# Substitutions in a nanobody against RsfS

The target is the bacterial ribosomal silencing factor RsfS.

Target: MVETLEHIKNICELLDRKKGNDILVLDIRKLSSISDYFVIVSADSERGVKSLAENLVKDLKKKLKIKVRIDGLNDGRWVLIDSGDVITHIFHSDTRKVYDLESLWFEAKKVNPL

Starting nanobody binder, numbered sequentially: QVQLQESGGGLVQAGGSLRLSCAASGSTYSPDVMGWYRQAPGKEREQVAGIYSGGGTGYADSVKGRFTISRDNDTVYLQMNSLKPEDTAVYYCAALYYFRDRPHSFGFYWGQGTQVTVSS

Folding the sequences together gives this model.
Amino acid sequence: MVETLEHIKNICELLDRKKGNDILVLDIRKLSSISDYFVIVSADSERGVKSLAENLVKDLKKKLKIKVRIDGLNDGRWVLIDSGDVITHIFHSDTRKVYDLESLWFEAKKVNPL
Amino acid sequence: QVQLQESGGGLVQAGGSLRLSCAASGSTYSPDVMGWYRQAPGKEREQVAGIYSGGGTGYADSVKGRFTISRDNDTVYLQMNSLKPEDTAVYYCAALYYFRDRPHSFGFYWGQGTQVTVSS
């Protein structure tokens, strides 16, 4: 769906502008019914994680009129933002290494966000 | 609380076979992904194989053709054939849950690990 790819582009552009690290997009449509895509990004501090999450949620709600579910914001280690067809995972960089979420989905195709 | 219980590790000669199992319990949800990781001494943990709830599988290049992952409900198995000394590691089961109707939408859980030692 072209609309979903445009949504992913908007998310990635915001995350990049807000200094998110190592942005990765995974196409999971053929592997699971959880969502169509994962966006995975990291920051080097708990405050940085919370800031990325808050900025993204604000942008999704205000500019794109998309309702979202958010989980894990209080800890600032792994925030999940569910915007329907796309789930965005915002990790502290240390936590990203421990869970290695993209390796669990290594059969997923990587998508160029821009 | 989700618990993962591993079994089947041990000592085996090169060229031999082992079968690992891991049972997930403690939740009314089934895992969306189950898999196996391994960590050799002095090395970083690496994914070995994964299996999705729909039956799709994935393997690290180093084990393709030798290892087979399978799943029966909430129990995952790793059949390891043609074992090599470089397969020596602690093998960890992992499970990923997605809880759509709860505040914590993802749960990622590890087993305690089981040692696999392949002698030359």

All structures and binding outcomes here are computed predictions, not measurements.

## Round 1

Y98L, H104N, S105G and F108P alter the binder's CDR3. Tyr98 contacts target Ile34 and Asp82, His104 grazes Asp71, Ser105's backbone hydrogen-bonds to Asp71, and Phe108 packs against Trp78, Tyr99 and Leu104. How do these substitutions change affinity?

Prediction: They probably lower it. No reliable pose emerges, perhaps because two aromatic contacts disappear. The starting sequence remains the working design.

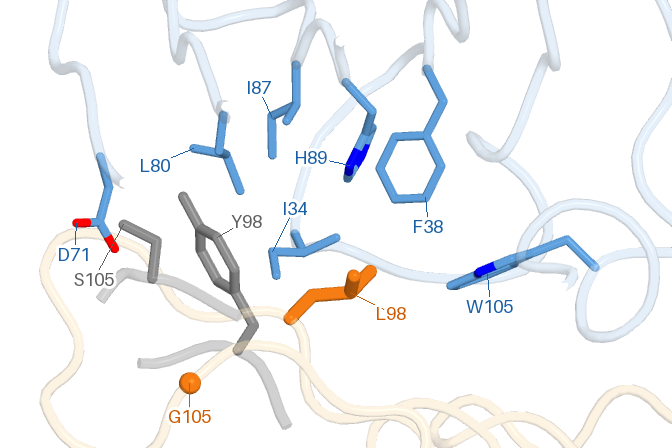
Y98L and S105G near target Ile34 and Asp71, with old side chains gray, new ones orange and target residues blue. These views use one predicted model apiece and draw its polar contacts as dashes; the discussion ignores those that don't recur across predictions.

## Round 2

Binder Leu96, in CDR3, rests against target Leu104 and Trp105. Does L96I reduce the binder's hold?

Prediction: No, the hold is about the same. Isoleucine keeps only the Leu104 contact, while binder His104 gains a hydrogen bond to target Asp82. Leucine's exact shape seems unimportant, and the working design stands.

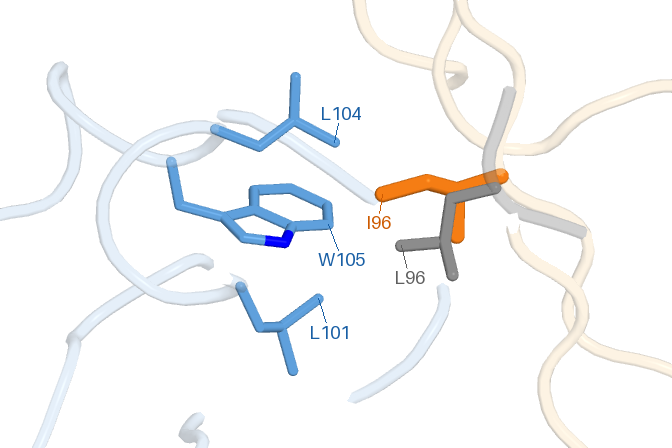
L96I beside target Leu101, Leu104 and Trp105.

## Round 3

L96S and Y98S replace the binder's contacts with target Leu104, Trp105, Ile34 and Asp82. Do they weaken binding?

Prediction: Yes, and the model cannot place the binder confidently. Serine may be too short to replace Tyr98, though neither substitution is isolated. Both are dropped.

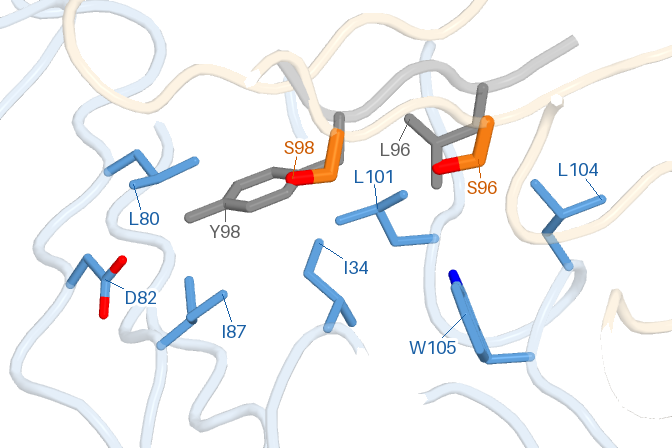
Y98S and L96S near target Ile34, Asp82, Leu104 and Trp105.

## Round 4

Binder Asp32, in CDR1, lies against target Ile34, and Phe99, in CDR3, brushes Arg69. Does the D32E, F99Y variant hold on more tightly?

Prediction: Seemingly yes, and it becomes the working design. Glu32 keeps Ile34 and adds a hydrogen bond to target Ser32, while binder Tyr99 stays peripheral. Glutamate's longer reach is a plausible but unisolated cause.

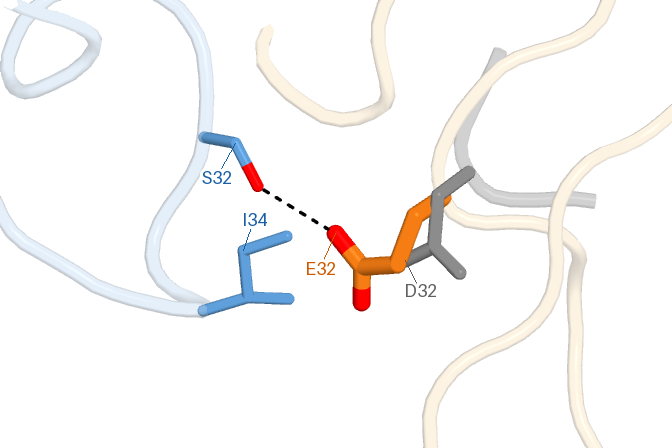
D32E beside target Ser32 and Ile34.

## Round 5

Binder Tyr98 now packs against target Ile34, Leu80 and Ile87 and bonds to Asp82. Phe108 still meets Trp78, Tyr99 and Leu104. Does binding survive Y98L and F108D intact?

Prediction: No, it weakens greatly, with no dependable pose. Losing both rings and putting a charge against a hydrophobic patch could explain this. Neither is kept.

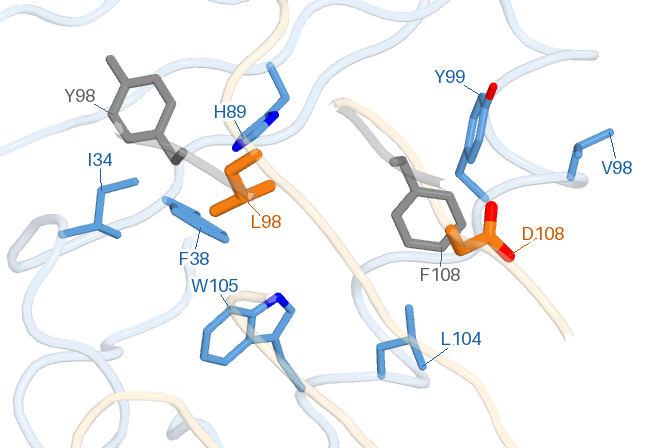
Y98L and F108D near target Ile34, Tyr99 and Leu104.

## Round 6

Binder Gly56, in CDR2, has no stable contact, and Leu96 now only skims target Leu101 and Trp105. How do G56S and L96D change affinity?

Prediction: They probably raise it greatly, and both join the working design. Ser56 hydrogen-bonds to the backbone of target Lys30. Asp96 packs against Leu101 and bonds to Trp105, whose ring NH suits a carboxylate. Binder Tyr37 also gains a bond to target Asp100's backbone. Well-placed polar groups seem to replace idle residues, but the credit cannot be divided.

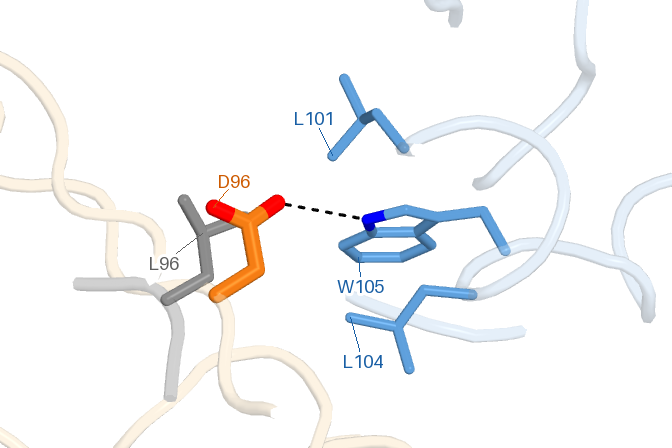
L96D beside target Leu101, Leu104 and Trp105.

## Round 7

Binder Tyr98 still bonds to target Asp82, and the backbone of Arg102, in CDR3, bonds to Arg69. Do Y98W and R102K loosen the hold?

Prediction: Yes, greatly, so both are discarded. Trp98 retains the packing without the hydrogen bond, Lys102 makes no lasting contact, and binder Ser105 loses a bond to Arg69. Packing alone may not secure this loop.

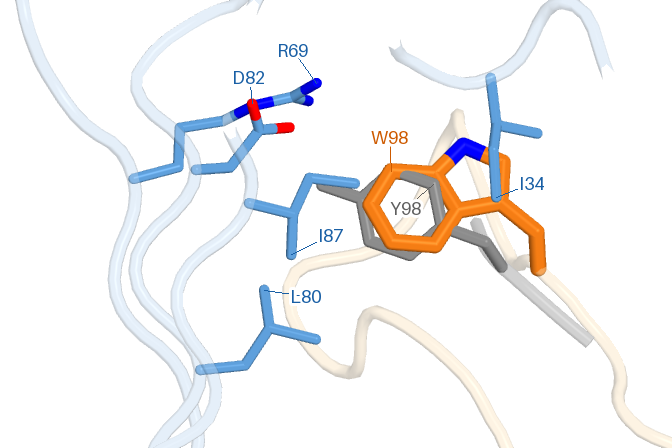
Y98W among target Ile34, Leu80, Asp82 and Ile87.

## Round 8

In the binder's CDR2, Tyr52 packs against target Leu31, Trp105 and Glu107 and bonds to the Leu104 and Glu107 backbones. Gly58 and Tyr59 graze Phe106 and Glu107. Phe108, in CDR3, covers the Trp78 patch. Do Y52F, G58W, Y59H and F108V weaken binding?

Prediction: Yes, severely, leaving no credible pose. The missing Tyr52 hydroxyl, added bulk at 58 or smaller side chain at 108 could each contribute. None is retained.

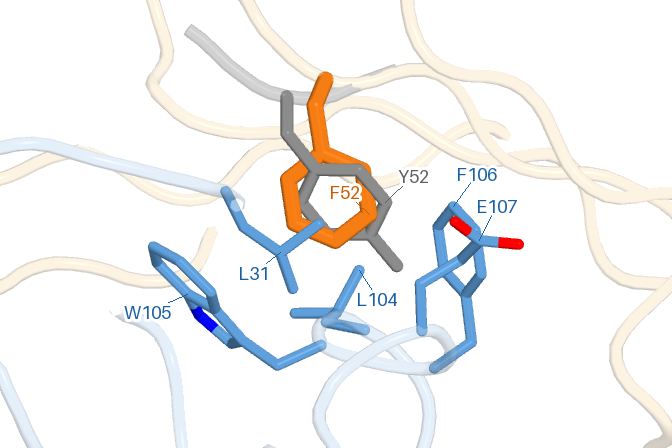
Y52F near target Leu31, Leu104, Trp105 and Glu107.

## Round 9

Binder Gly35, in CDR1, hardly reaches target Leu104. Does the G35I variant hold on more tightly?

Prediction: Seemingly not; its grip loosens, and glycine stays. Ile35 packs against Leu104 and Phe106, but binder Tyr37 and Ala94 lose Leu104, and Tyr37 trades its Asp100 bond for one to Ser103. The added bulk apparently displaces useful neighbors.

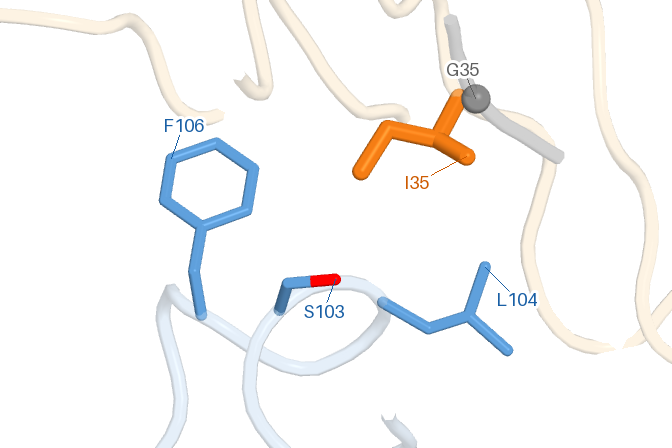
G35I beside target Ser103, Leu104 and Phe106.

## Round 10

In CDR2, binder Ser53 hydrogen-bonds to target Ser32, and Ser56 to Lys30's backbone. Does binding survive S53D and S56W intact?

Prediction: Yes, roughly unchanged. Both bonds go, but Trp56 packs against Leu31 and Glu107 and bonds to the latter, perhaps compensating. The working design keeps its serines.

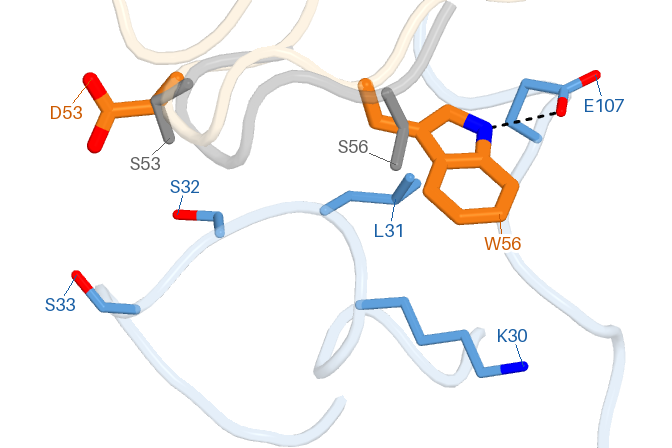
S56W and S53D near target Lys30, Leu31, Ser32 and Glu107.

## Round 11

Binder Ser105, in CDR3, hydrogen-bonds to target Arg69 and, through its backbone, to Asp71. How does S105L change affinity?

Prediction: It probably raises it, and is carried forward. Leu105 preserves the backbone bond and packs against Arg69, Ile70, Asp71 and Leu80. Binder Tyr98 switches its hydrogen bond from Asp82 to His89 and gains Phe38. Covering this strand surface with a nonpolar group seems worth more than serine's hydroxyl.

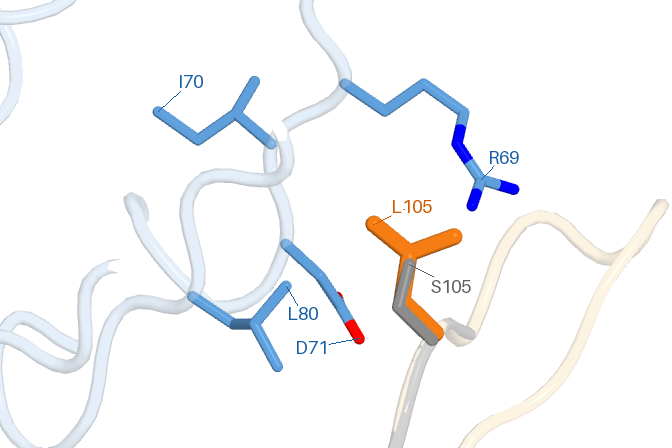
S105L against target Arg69, Ile70, Asp71 and Leu80.

## Round 12

Binder Ser53 now only brushes target Leu31 and Ser32. Does S53H reduce the binder's hold?

Prediction: Yes, the hold is reduced, so serine stays. His53 merely grazes Leu31, and the contacts offer no clear explanation.

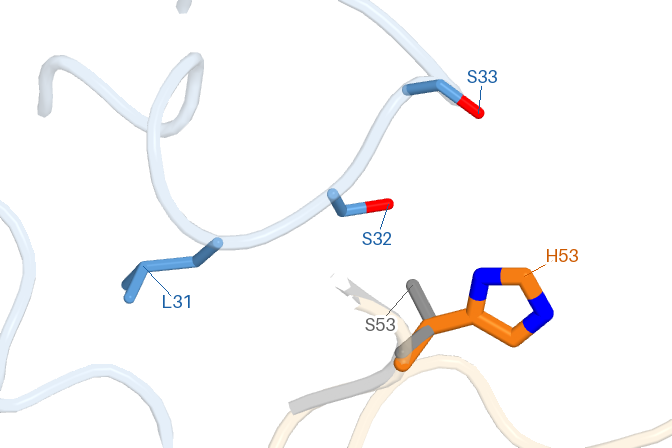
S53H near target Leu31, Ser32 and Ser33.

## Round 13

Binder Leu105 spans target Arg69, Ile70, Asp71 and Leu80. Does L105K weaken binding?

Prediction: Yes, greatly, and it is rejected. Lys105 touches only Asp71 and loses the backbone bond, while binder Tyr98 leaves Phe38 and His89 for Asp82. Despite the nearby acid, this site appears to prefer a hydrophobic side chain to a positive charge.

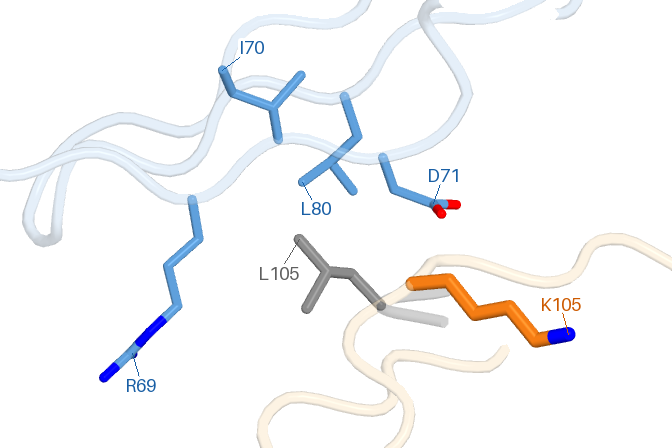
L105K near target Arg69, Ile70, Asp71 and Leu80.

## Round 14

In the binder's CDR1, Thr28 has no regular contact and Val33 packs against target Leu104 and Trp105. In CDR3, Pro103 skims Asp71 and His104 hydrogen-bonds to it. Does the T28I, V33A, P103D, H104K variant hold on more tightly?

Prediction: Seemingly yes, and all four enter the working design. Ala33 keeps valine's partners, Ile28 stays clear, and Asp103 and Lys104 only brush Asp71. Binder Tyr52 even loses its bond to Glu107, so the contacts do not explain the gain.

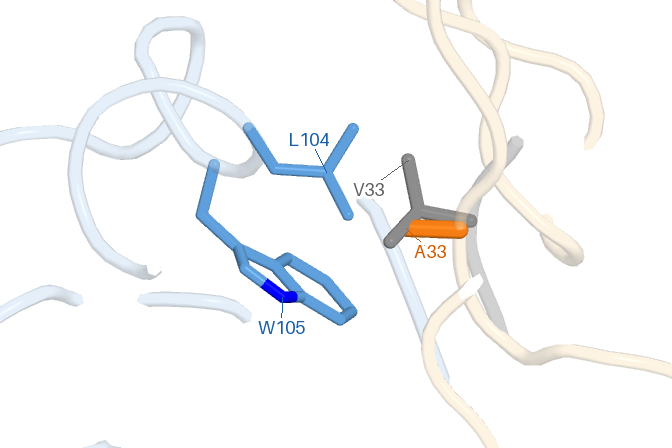
V33A against target Leu104 and Trp105.

## Round 15

Binder Ala33 sits against target Leu104 and Trp105. Does binding survive A33L intact?

Prediction: No, it weakens sharply, so alanine stays. Leucine touches the same residues, but binder Tyr98 loses its Ile87 packing and His89 bond. A space that accepts alanine or valine may be too tight for leucine, shifting the interface.

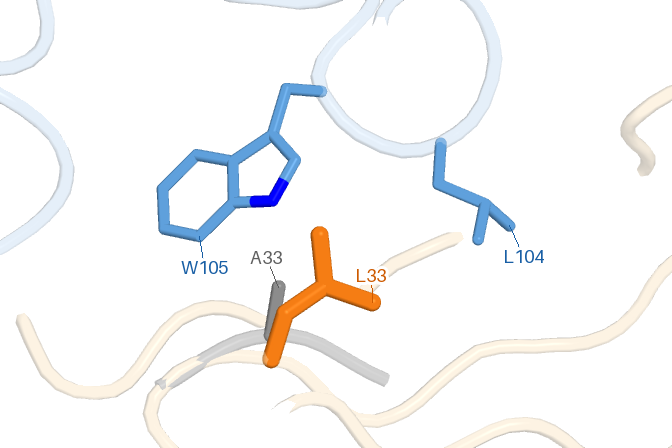
A33L against target Leu104 and Trp105.

## Round 16

Binder Leu105 covers target Arg69, Ile70, Asp71 and Leu80, while neighboring Phe106 meets Asp71, Trp78 and Leu80. How do L105N and F106I change affinity?

Prediction: They probably lower it greatly, and are set aside. Asn105 retains only packing against Asp71, Ile106 keeps Trp78 and Leu80, and binder Tyr98 again swaps its His89 bond for Asp82. The resemblance to L105K implicates position 105, though F106I may contribute.

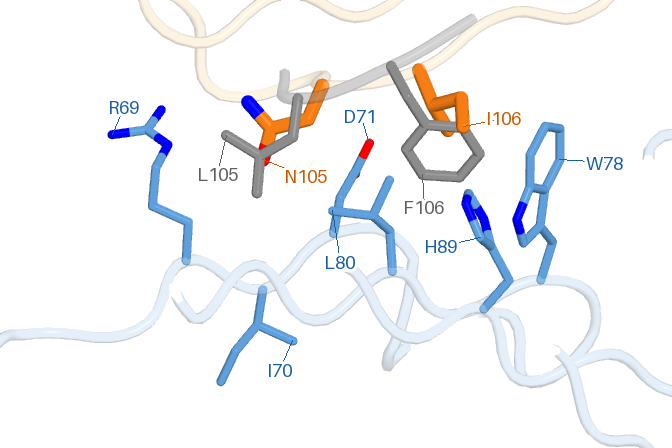
L105N and F106I near target Asp71, Trp78 and Leu80.

## Round 17

Binder Glu32 bonds to target Ser32, Tyr52 to Leu104's backbone and Tyr98 to His89, while Leu105 packs against Ile70 and Leu80. Do E32D, Y52I, Y98I and L105G loosen the hold?

Prediction: Yes, greatly, and no trustworthy pose remains. Shrinking these side chains probably removes support across the interface. The working design is unchanged.

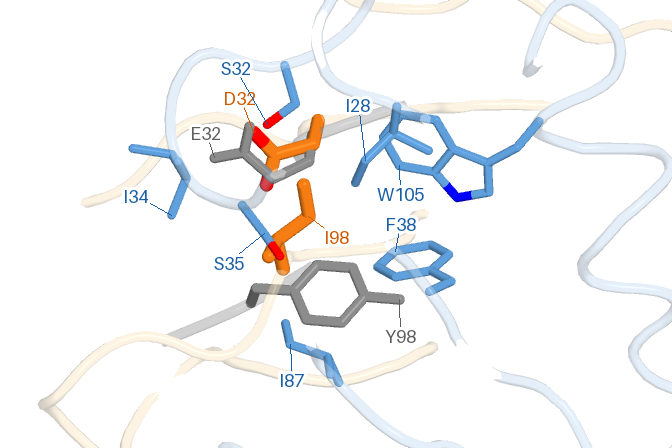
Y98I and E32D near target Ser32, Ile34, Phe38 and Ile87.

## What the target wants

The best design comes from round 14 and carries T28I, D32E, V33A, G56S, L96D, F99Y, P103D, H104K and S105L. It has a confidently modelled interface and is predicted to bind far better than the start.

Final binder: QVQLQESGGGLVQAGGSLRLSCAASGSIYSPEAMGWYRQAPGKEREQVAGIYSGGSTGYADSVKGRFTISRDNDTVYLQMNSLKPEDTAVYYCAADYYYRDRDKLFGFYWGQGTQVTVSS

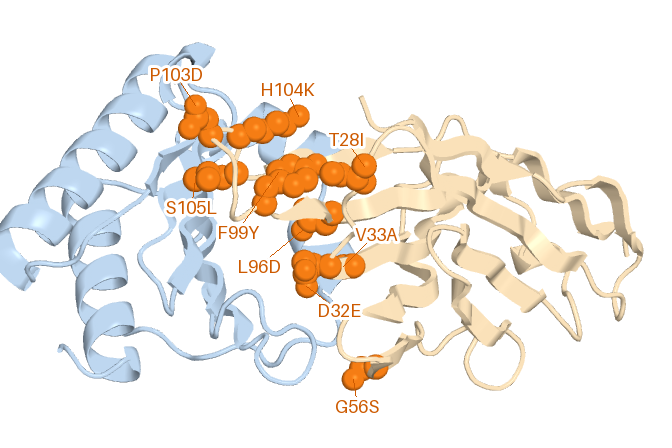
The final complex, with the target pale blue, the binder pale orange and side chains that differ from the start as orange spheres.

On the target's strands, the predictions favor hydrophobic coverage from CDR3: binder Leu105 over Ile70 and Leu80, Phe106 and Phe108 against Trp78, and Tyr98 against Phe38 and Ile87, hydrogen-bonding to His89. The aromatics change only in combinations, so their individual importance is inferred. Binder Arg100, never varied, forms a modelled salt bridge with target Asp82.

Around target Leu104 and Trp105, the predictions favor small binder residues at 33 and 35, alongside hydrogen bonds from Tyr37, Tyr52 and Asp96. The target's Lys30 to Ser32 loop takes polar partners in binder Glu32, Ser53 and Ser56, although tryptophan at 56 is tolerated when paired with Asp53.

They disfavor leucine at binder position 33, isoleucine at 35, histidine at 53, lysine at 105, and combinations that strip away the interface's aromatic rings.